Our target was a homeodomain-like domain-containing protein from Hymenobacter.

Target sequence: MVLTKSVHPDPGMEPLTREQQIEALRKNLTVADQEKICARHHIGRATYYRIIQAFDLKNKVMLDIVQLAEANKQAADQRAEQAAASLKKLL

Starting nanobody, numbered sequentially along the chain: EVQLQASGGGLVQAGGSLRLSCAASRSFINIIVTGWYRQAPGKQRELVASITRSGSANYPDSVKGRFAISRDNAENTVYLQMNSLKPEDTAVYYCNTIGLLGFSFWGQGTQVTVSS

In silico complex, binder last:
Amino acid sequence: MVLTKSVHPDPGMEPLTREQQIEALRKNLTVADQEKICARHHIGRATYYRIIQAFDLKNKVMLDIVQLAEANKQAADQRAEQAAASLKKLL
Amino acid sequence: EVQLQASGGGLVQAGGSLRLSCAASRSFINIIVTGWYRQAPGKQRELVASITRSGSANYPDSVKGRFAISRDNAENTVYLQMNSLKPEDTAVYYCNTIGLLGFSFWGQGTQVTVSS
């Protein structure tokens, strides 16, 4: 059992589809990130994409990919927060 | 291996209290929602508490006023305070997290048994 499907409404949360989550990964990973993951796990680019498409969260490479993308998203959000705070000081 | 570990379960008399803990191996900064779920034998898993990154909590009517969820970002831990326990609360309790990109992770559960 790897797929969660809420049968109860989560307040303010709509479940993302598999395709939306895969797109979110792509938006938050660079070519350098892909190369790092591939080197770490001794896999090629084709295998990297197959792992993402298989969408198996028990796969250690997939977990590494998800964790890296989430860290990148968090860093980007922090930069945006800091920029907004600096702009407020100028106003 | 990503691990969420629920702990603090046990055997308690009806009317008693327990406090459950959910420890995450990754930073809660990357987690936007944490939820507590329970599953009794032969029944479907149900949500009993959730808390957002901002601290907003939500409960179904069956536990509202008896259960309280809280989080400690410094400890990467979420707590569930369960008061006025009833035999109907007997279940395995699980915690779950949803990250910034919508990926959902579950840990192993902790048994709560409420005797009449």

All structures and binding effects here are model predictions, and experiments might show something different.

We began with p.Gly102Gln in the binder's CDR3, where glycine made a backbone hydrogen bond to target Gln21. The predicted effect was favorable, and this became the running best. Glutamine kept that bond, lay against target Met13, Pro15 and Leu16, and hydrogen-bonded to the backbone of Glu14 and Leu16. Its amide probably anchored CDR3 to this target loop.

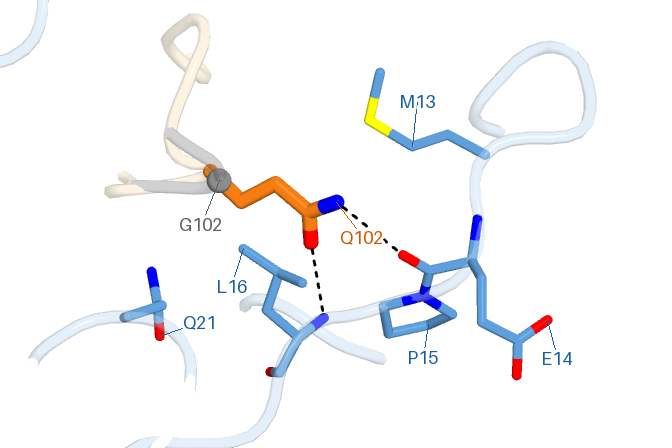
Here is p.Gly102Gln, with the old residue gray, the new one orange, and target Met13, Glu14, Pro15, Leu16 and Gln21 blue. Only one of the repeated predictions is pictured each time, with dashes for its possible hydrogen bonds; a bond that most other predictions lack is treated as absent in the text.

Next came p.Asn30Thr in CDR1, where asparagine grazed target Glu70, Ala71 and Gln74. Predicted binding was weaker than for the running best. Threonine gained hydrogen bonds to target Gln74, so the contacts did not explain the loss.

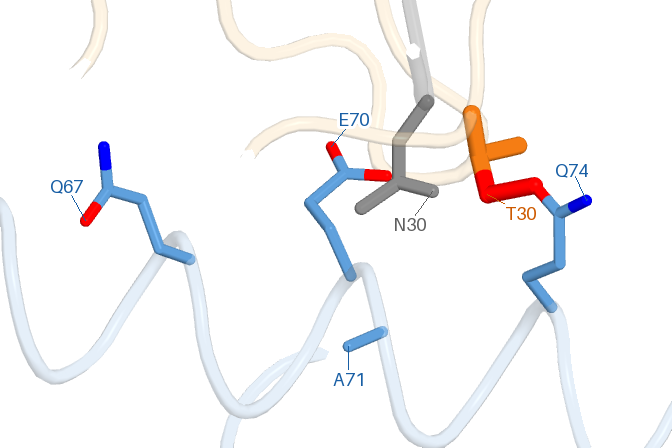
This shows p.Asn30Thr beside target Gln67, Glu70, Ala71 and Gln74.

In p.Gly99Ser+p.Phe103Leu+p.Phe105Tyr, all in CDR3, the glycine had skimmed target Glu70. Phe103 had nestled among target Gln21, Leu25, Phe55, Leu57 and Val66, and Phe105 against Leu57 and Leu63. Computationally, this design bound far less favorably, with no reliable placement on the target. Leucine may have underfilled the hydrophobic pocket, though any of the substitutions could have been responsible.

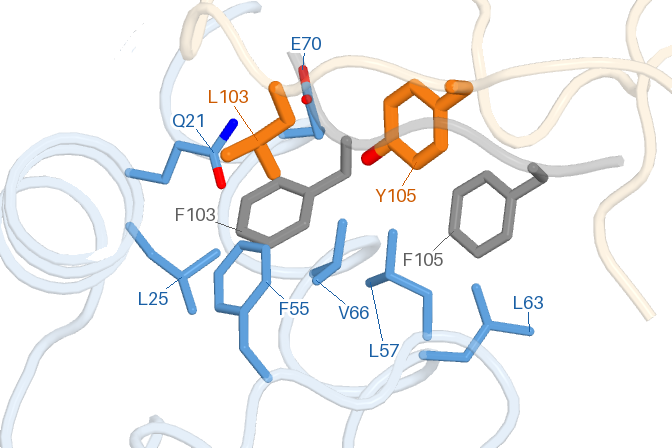
Here are p.Phe103Leu and p.Phe105Tyr with target Leu25, Phe55, Leu57, Leu63 and Val66.

The design p.Ile29Tyr+p.Gln102Arg+p.Phe105Ser altered a light CDR1 contact with target Gln74, the glutamine's loop bonds, and the contact with the target's leucines. It was predicted to bind worse. Tyrosine reached target Glu70, arginine traded the bonds to Glu14 and Leu16 for one to the Gly12 backbone, and serine held nothing steadily. The losses in CDR3 plausibly outweighed the gains.

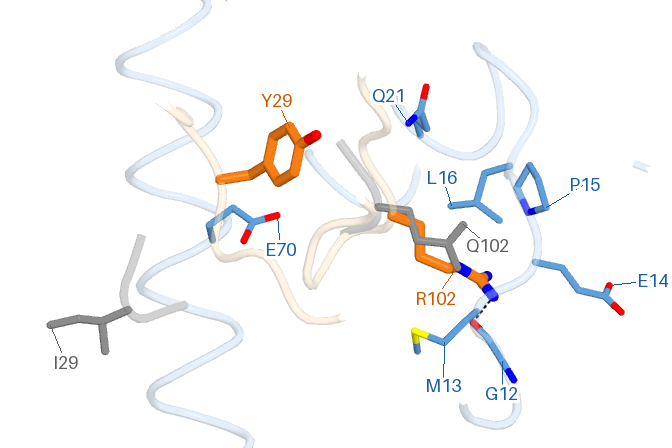
These are p.Gln102Arg and p.Ile29Tyr with target Gly12 through Leu16, Gln21 and Glu70.

Then p.Phe103Asn alone replaced the ring lying among target Leu25, Phe55, Leu57 and Val66. The predicted effect was strongly unfavorable, and the binder's position became uncertain. A small polar amide was presumably a poor substitute in such oily surroundings.

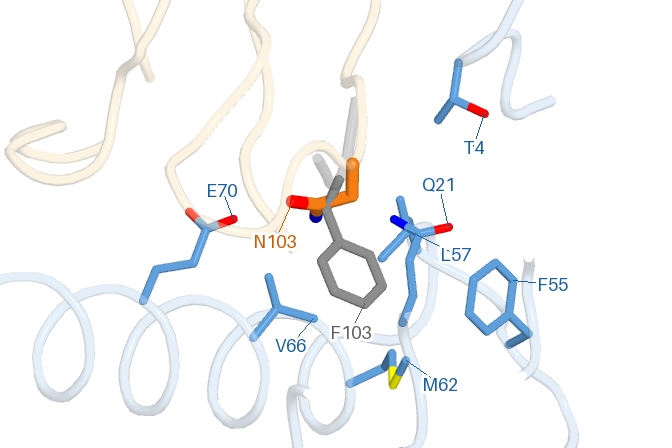
Here p.Phe103Asn is laid onto the earlier pose, near target Phe55, Leu57, Met62 and Val66.

With p.Ile29Thr+p.Phe103Leu+p.Ser104Glu, that same ring changed along with residues that brushed target Gln74 and Leu57. Predicted binding was much weaker than for the running best, and no dependable complex emerged. Losing the ring was again a likely cause, although leucine was not tested alone.

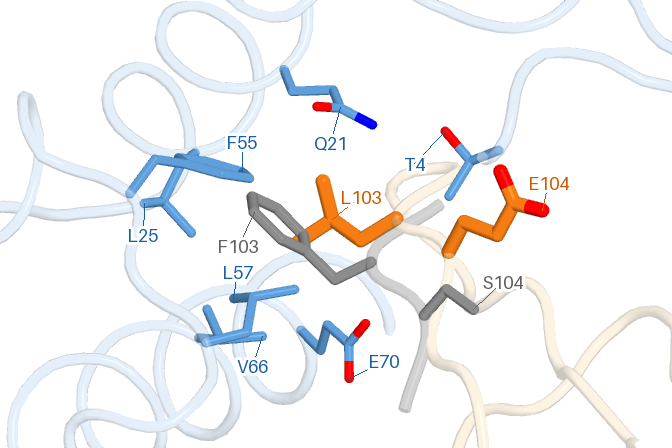
This shows p.Phe103Leu and p.Ser104Glu with target Leu25, Phe55, Leu57 and Val66.

We moved to p.Arg26Gly+p.Ile29Ala+p.Leu100Ile. Arg26 in CDR1 had hydrogen-bonded to target Gln67, Ile29 had grazed Gln74, and Leu100 in CDR3 had rested on Lys73 and Gln74. Computationally, the design compared unfavorably with the running best. Glycine made no lasting contact, alanine still grazed target Gln74, and isoleucine shifted toward Glu70. Binder Phe105 also left target Leu57. The missing arginine bond may have contributed.

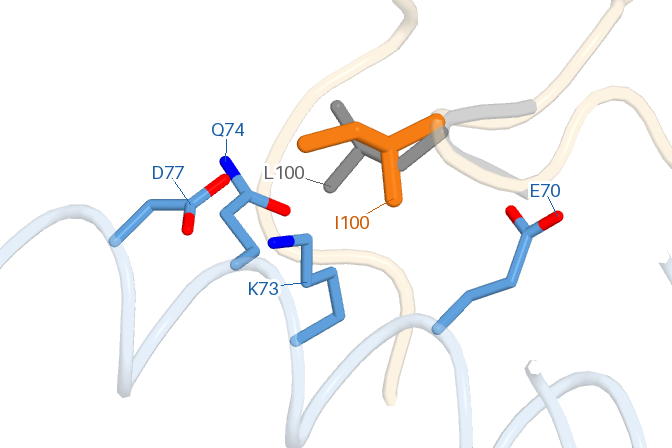
Here is p.Leu100Ile beside target Glu70, Lys73, Gln74 and Asp77.

The design p.Arg26Gly+p.Asn30Gln+p.Phe105Gly changed the residues bonding to target Gln67, skimming Gln74, and covering Leu57 and Leu63. It was expected to bind far worse, and could not be placed with confidence. The glycines probably removed useful side chains while making both loops floppier.

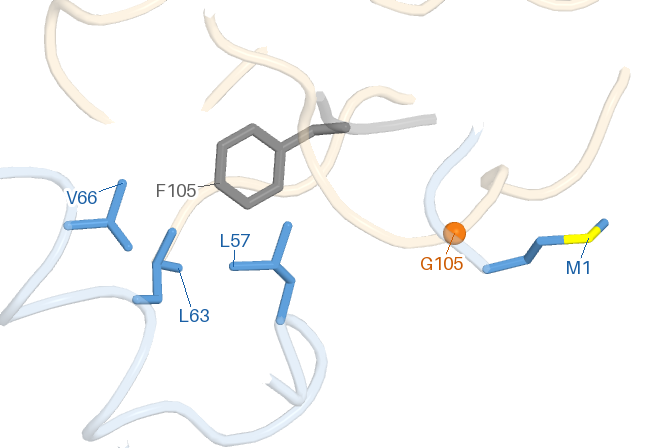
Here p.Phe105Gly is laid onto the earlier pose, near target Met1, Leu57, Leu63 and Val66.

Next, p.Ile29Gly removed a side chain that only brushed target Gln74. This had essentially no predicted effect, and the running best stayed. Glycine made a backbone hydrogen bond to that glutamine, and binder Ile32 met target Pro9. The isoleucine apparently contributed little.

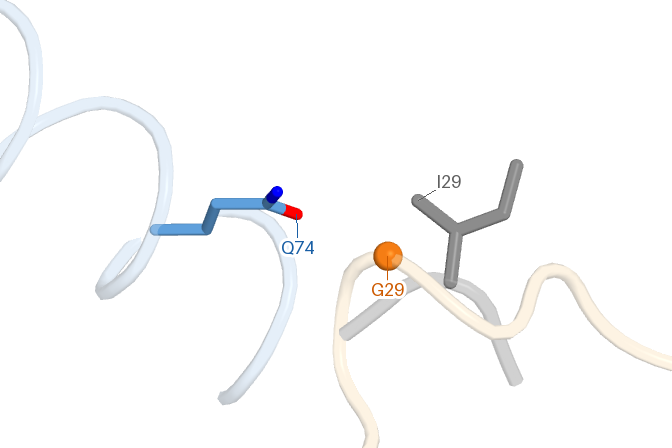
This is p.Ile29Gly beside target Gln74.

In p.Phe28Trp+p.Leu101Lys+p.Phe103Leu, Phe28 of CDR1 had been at the edge of target Gln67, Leu101 had lain against Ala24, Ala69, Glu70 and Lys73, and Phe103 had filled its pocket. Predicted binding was far weaker, with no trustworthy pose. Burying a lysine near target Lys73 could have compounded the loss of the ring.

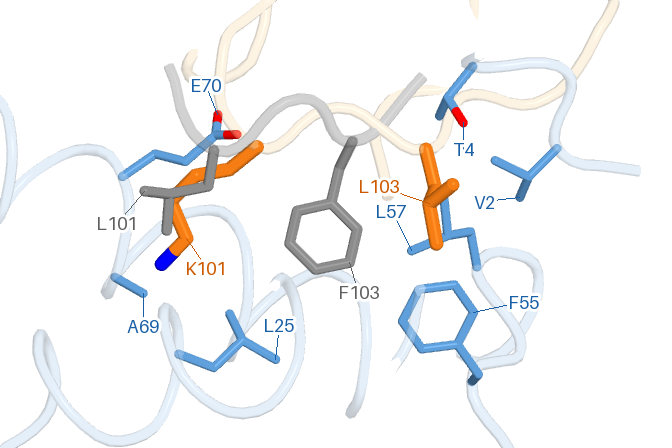
Here p.Phe103Leu and p.Leu101Lys are laid onto the earlier pose, near target Leu25, Phe55, Leu57, Ala69 and Glu70.

Then came p.Val33Ile+p.Gly99Thr+p.Leu101Phe. The CDR1 valine had touched target His8, the glycine had skimmed Glu70, and the leucine had sat between the helices bearing Ala24 and Ala69. Computationally, this design bound more favorably and became the running best. Isoleucine met target Pro9 and Asp10, and threonine hydrogen-bonded to Glu70. Phenylalanine kept the leucine's contacts and added target Leu25 and Asn28. Fuller packing and the new bond may both have helped, but neither was isolated.

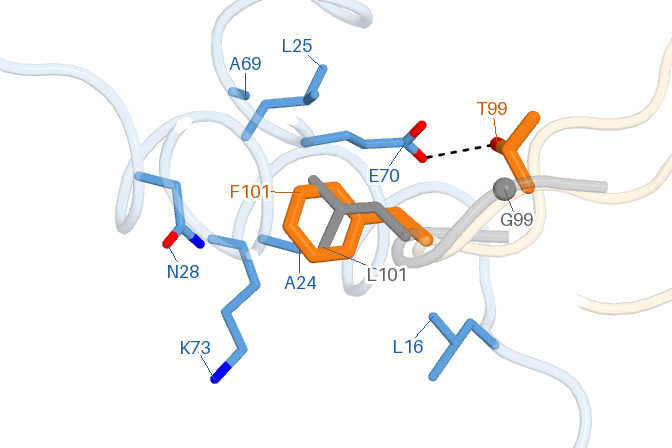
These are p.Leu101Phe and p.Gly99Thr with target Ala24, Leu25, Asn28, Ala69, Glu70 and Lys73.

The design p.Ile98Gln+p.Thr99Arg+p.Phe105Met changed CDR3 residues that grazed target His8, bonded to Glu70, and covered Leu57 and Leu63. It was predicted to bind much worse, and its placement was unreliable. Arginine might seem a natural partner for glutamate, but its bulk, or either accompanying substitution, may have spoiled the fit.

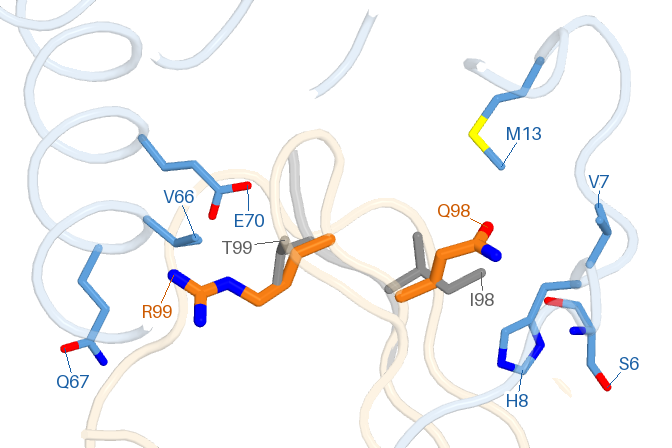
Here p.Ile98Gln and p.Thr99Arg are laid onto the earlier pose, near target His8, Met13, Val66 and Glu70.

In p.Ile29Gly+p.Asn30Thr+p.Ala57Thr, Ile29 had skimmed target Glu70, Ala71 and Gln74, Asn30 had leaned on Gln74, and Ala57 in CDR2 had no steady partner. The predicted effect was strongly unfavorable. Binder Thr30 bonded to target Glu70 and Gln74, while Gly29 made only glancing contacts and Thr57 none that lasted. Binder Phe101 lost its backbone bond to target Glu70, and Phe103 lost touch with Gln21, suggesting a disturbed CDR3.

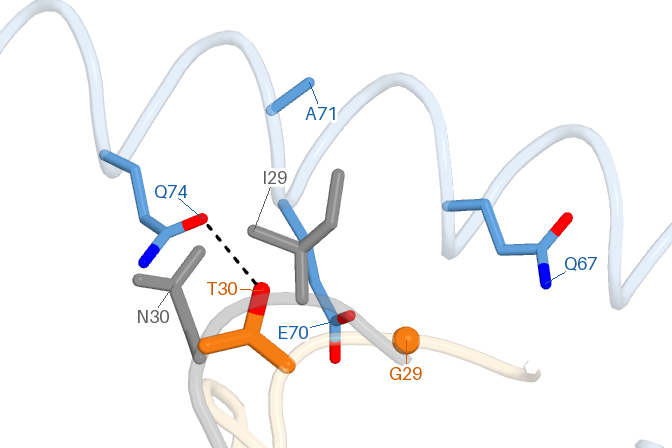
This shows p.Asn30Thr and p.Ile29Gly with target Gln67, Glu70, Ala71 and Gln74.

Next was p.Ile33Pro+p.Gln102Leu+p.Ser104Glu, replacing residues that rested on target Pro9 and Asp10, bonded to the Glu14 and Leu16 backbone, and brushed Leu3 and Leu57. Predicted binding was much weaker than for the running best. Glutamate bonded to target Ser6, but proline lost its contacts, and leucine kept the packing without the loop bonds. The hold on the target's N-terminal stretch had probably loosened.

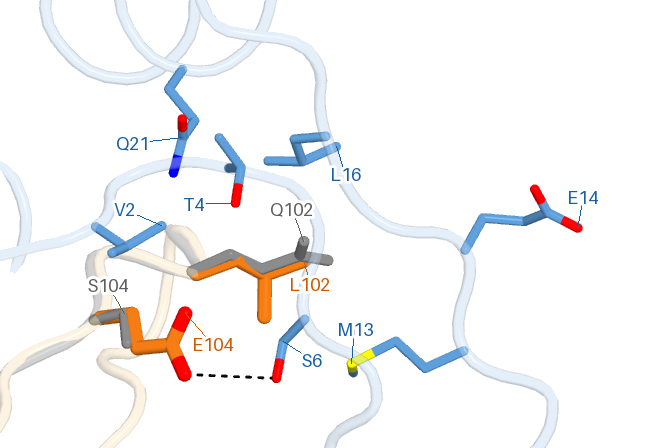
Here are p.Gln102Leu and p.Ser104Glu with target Ser6, Met13, Glu14, Leu16 and Gln21.

With p.Ile29Gly+p.Asn30Thr+p.Ser54Asp, we revisited the CDR1 pair beside target Gln74 and changed a CDR2 serine with no steady contact. Computationally, the design bound more favorably and became the running best. Binder Thr30 touched target Gln74 and made a backbone bond to Glu70, Gly29 grazed Gln67 and Glu70, and Ile98 gained target Met13. Asp54 had no lasting partner. The same pair had fared badly alongside p.Ala57Thr, so context evidently mattered, in ways the contacts did not fully explain.

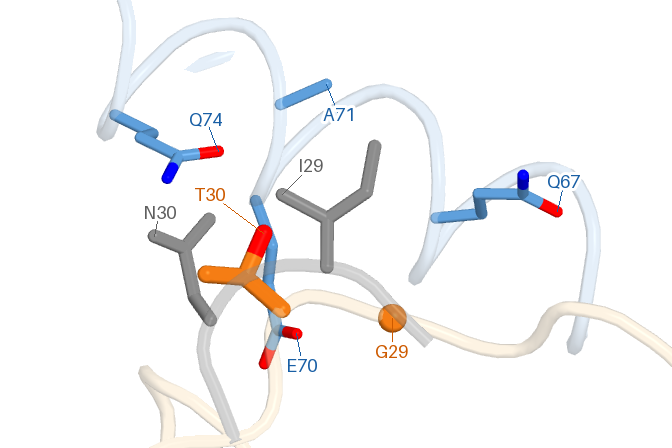
Target Gln67, Glu70, Ala71 and Gln74 are drawn around p.Asn30Thr and p.Ile29Gly.

In p.Ile98Asn+p.Phe101Leu+p.Phe105Trp, Ile98 had lain against target His8, Pro9 and Met13, Phe101 between the helices, and Phe105 over Leu57 and Leu63. The design was expected to bind far worse, and yielded no convincing pose. Leucine had served at 101 before, so the polar asparagine or bulky tryptophan seemed likelier causes.

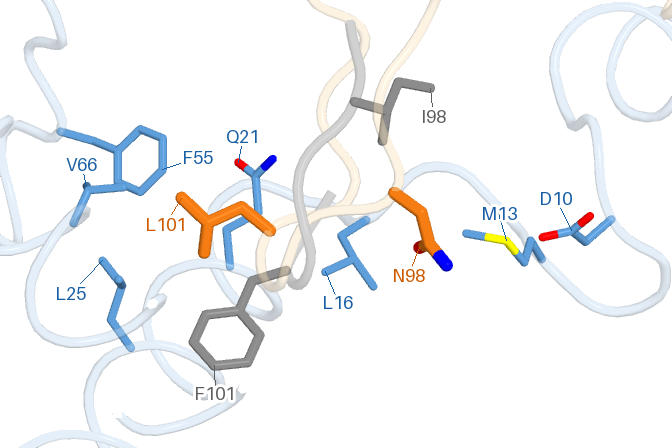
Here are p.Phe101Leu and p.Ile98Asn with target Asp10, Met13, Leu16, Gln21 and Leu25.

Then p.Gln102Leu alone replaced the amide that bonded to the backbone of target Glu14 and Leu16. The predicted effect was strongly unfavorable, and the pose became uncertain. Leucine is similar in size but has no side-chain hydrogen bonding, which suggested that those bonds mattered beyond simply filling space.

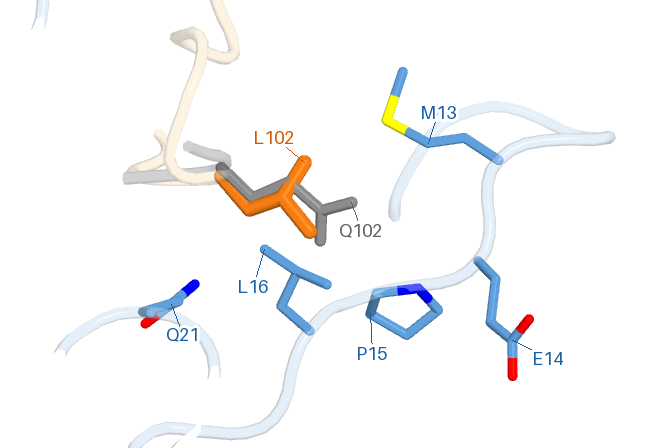
This is p.Gln102Leu with target Met13, Glu14, Pro15, Leu16 and Gln21.

The best design overall therefore carried p.Ile29Gly+p.Asn30Thr+p.Val33Ile+p.Ser54Asp+p.Gly99Thr+p.Leu101Phe+p.Gln102Gly's reverse, our opening p.Gly102Gln. It was predicted to bind far better than the starting nanobody, with a confidently modelled interface.

Its sequence: EVQLQASGGGLVQAGGSLRLSCAASRSFGTIIITGWYRQAPGKQRELVASITRDGSANYPDSVKGRFAISRDNAENTVYLQMNSLKPEDTAVYYCNTITLFQFSFWGQGTQVTVSS

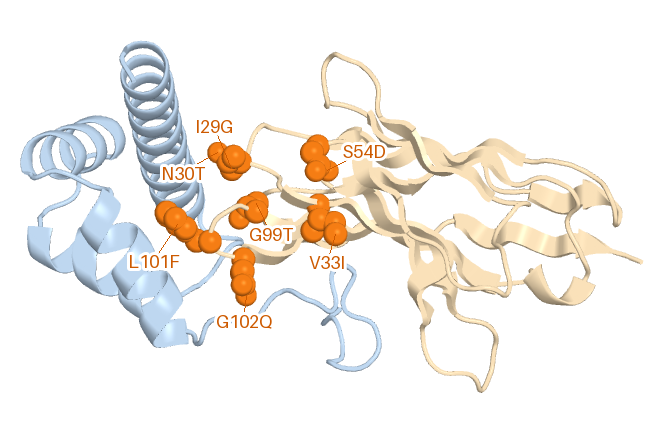
The whole complex shows the target in pale blue, the binder in pale orange, and side chains that differ from the start as orange spheres.

So what did this target want? The predictions favored an interface carried by CDR3, with the clearest evidence for binder Phe103 in the pocket of target Leu25, Phe55, Leu57 and Val66, and for binder Gln102 bonding to the backbone of target Glu14 and Leu16. With support only from combined substitutions, they also favored Phe101 between the target's helices, a small hydrogen-bonding Thr99 facing target Glu70, Phe105 over target Leu57 and Leu63, isoleucines at 33 and 98 against the target's N-terminal loop, and Arg26 reaching target Asp64 and Gln67.

Binder position 29 needed no side chain, and threonine at 30 depended on context. The predictions argued against shrinking the ring at 103 or making it polar, giving up the amide at 102, disturbing Phe105, and assuming that an extra hydrogen bond at the rim meant a better design.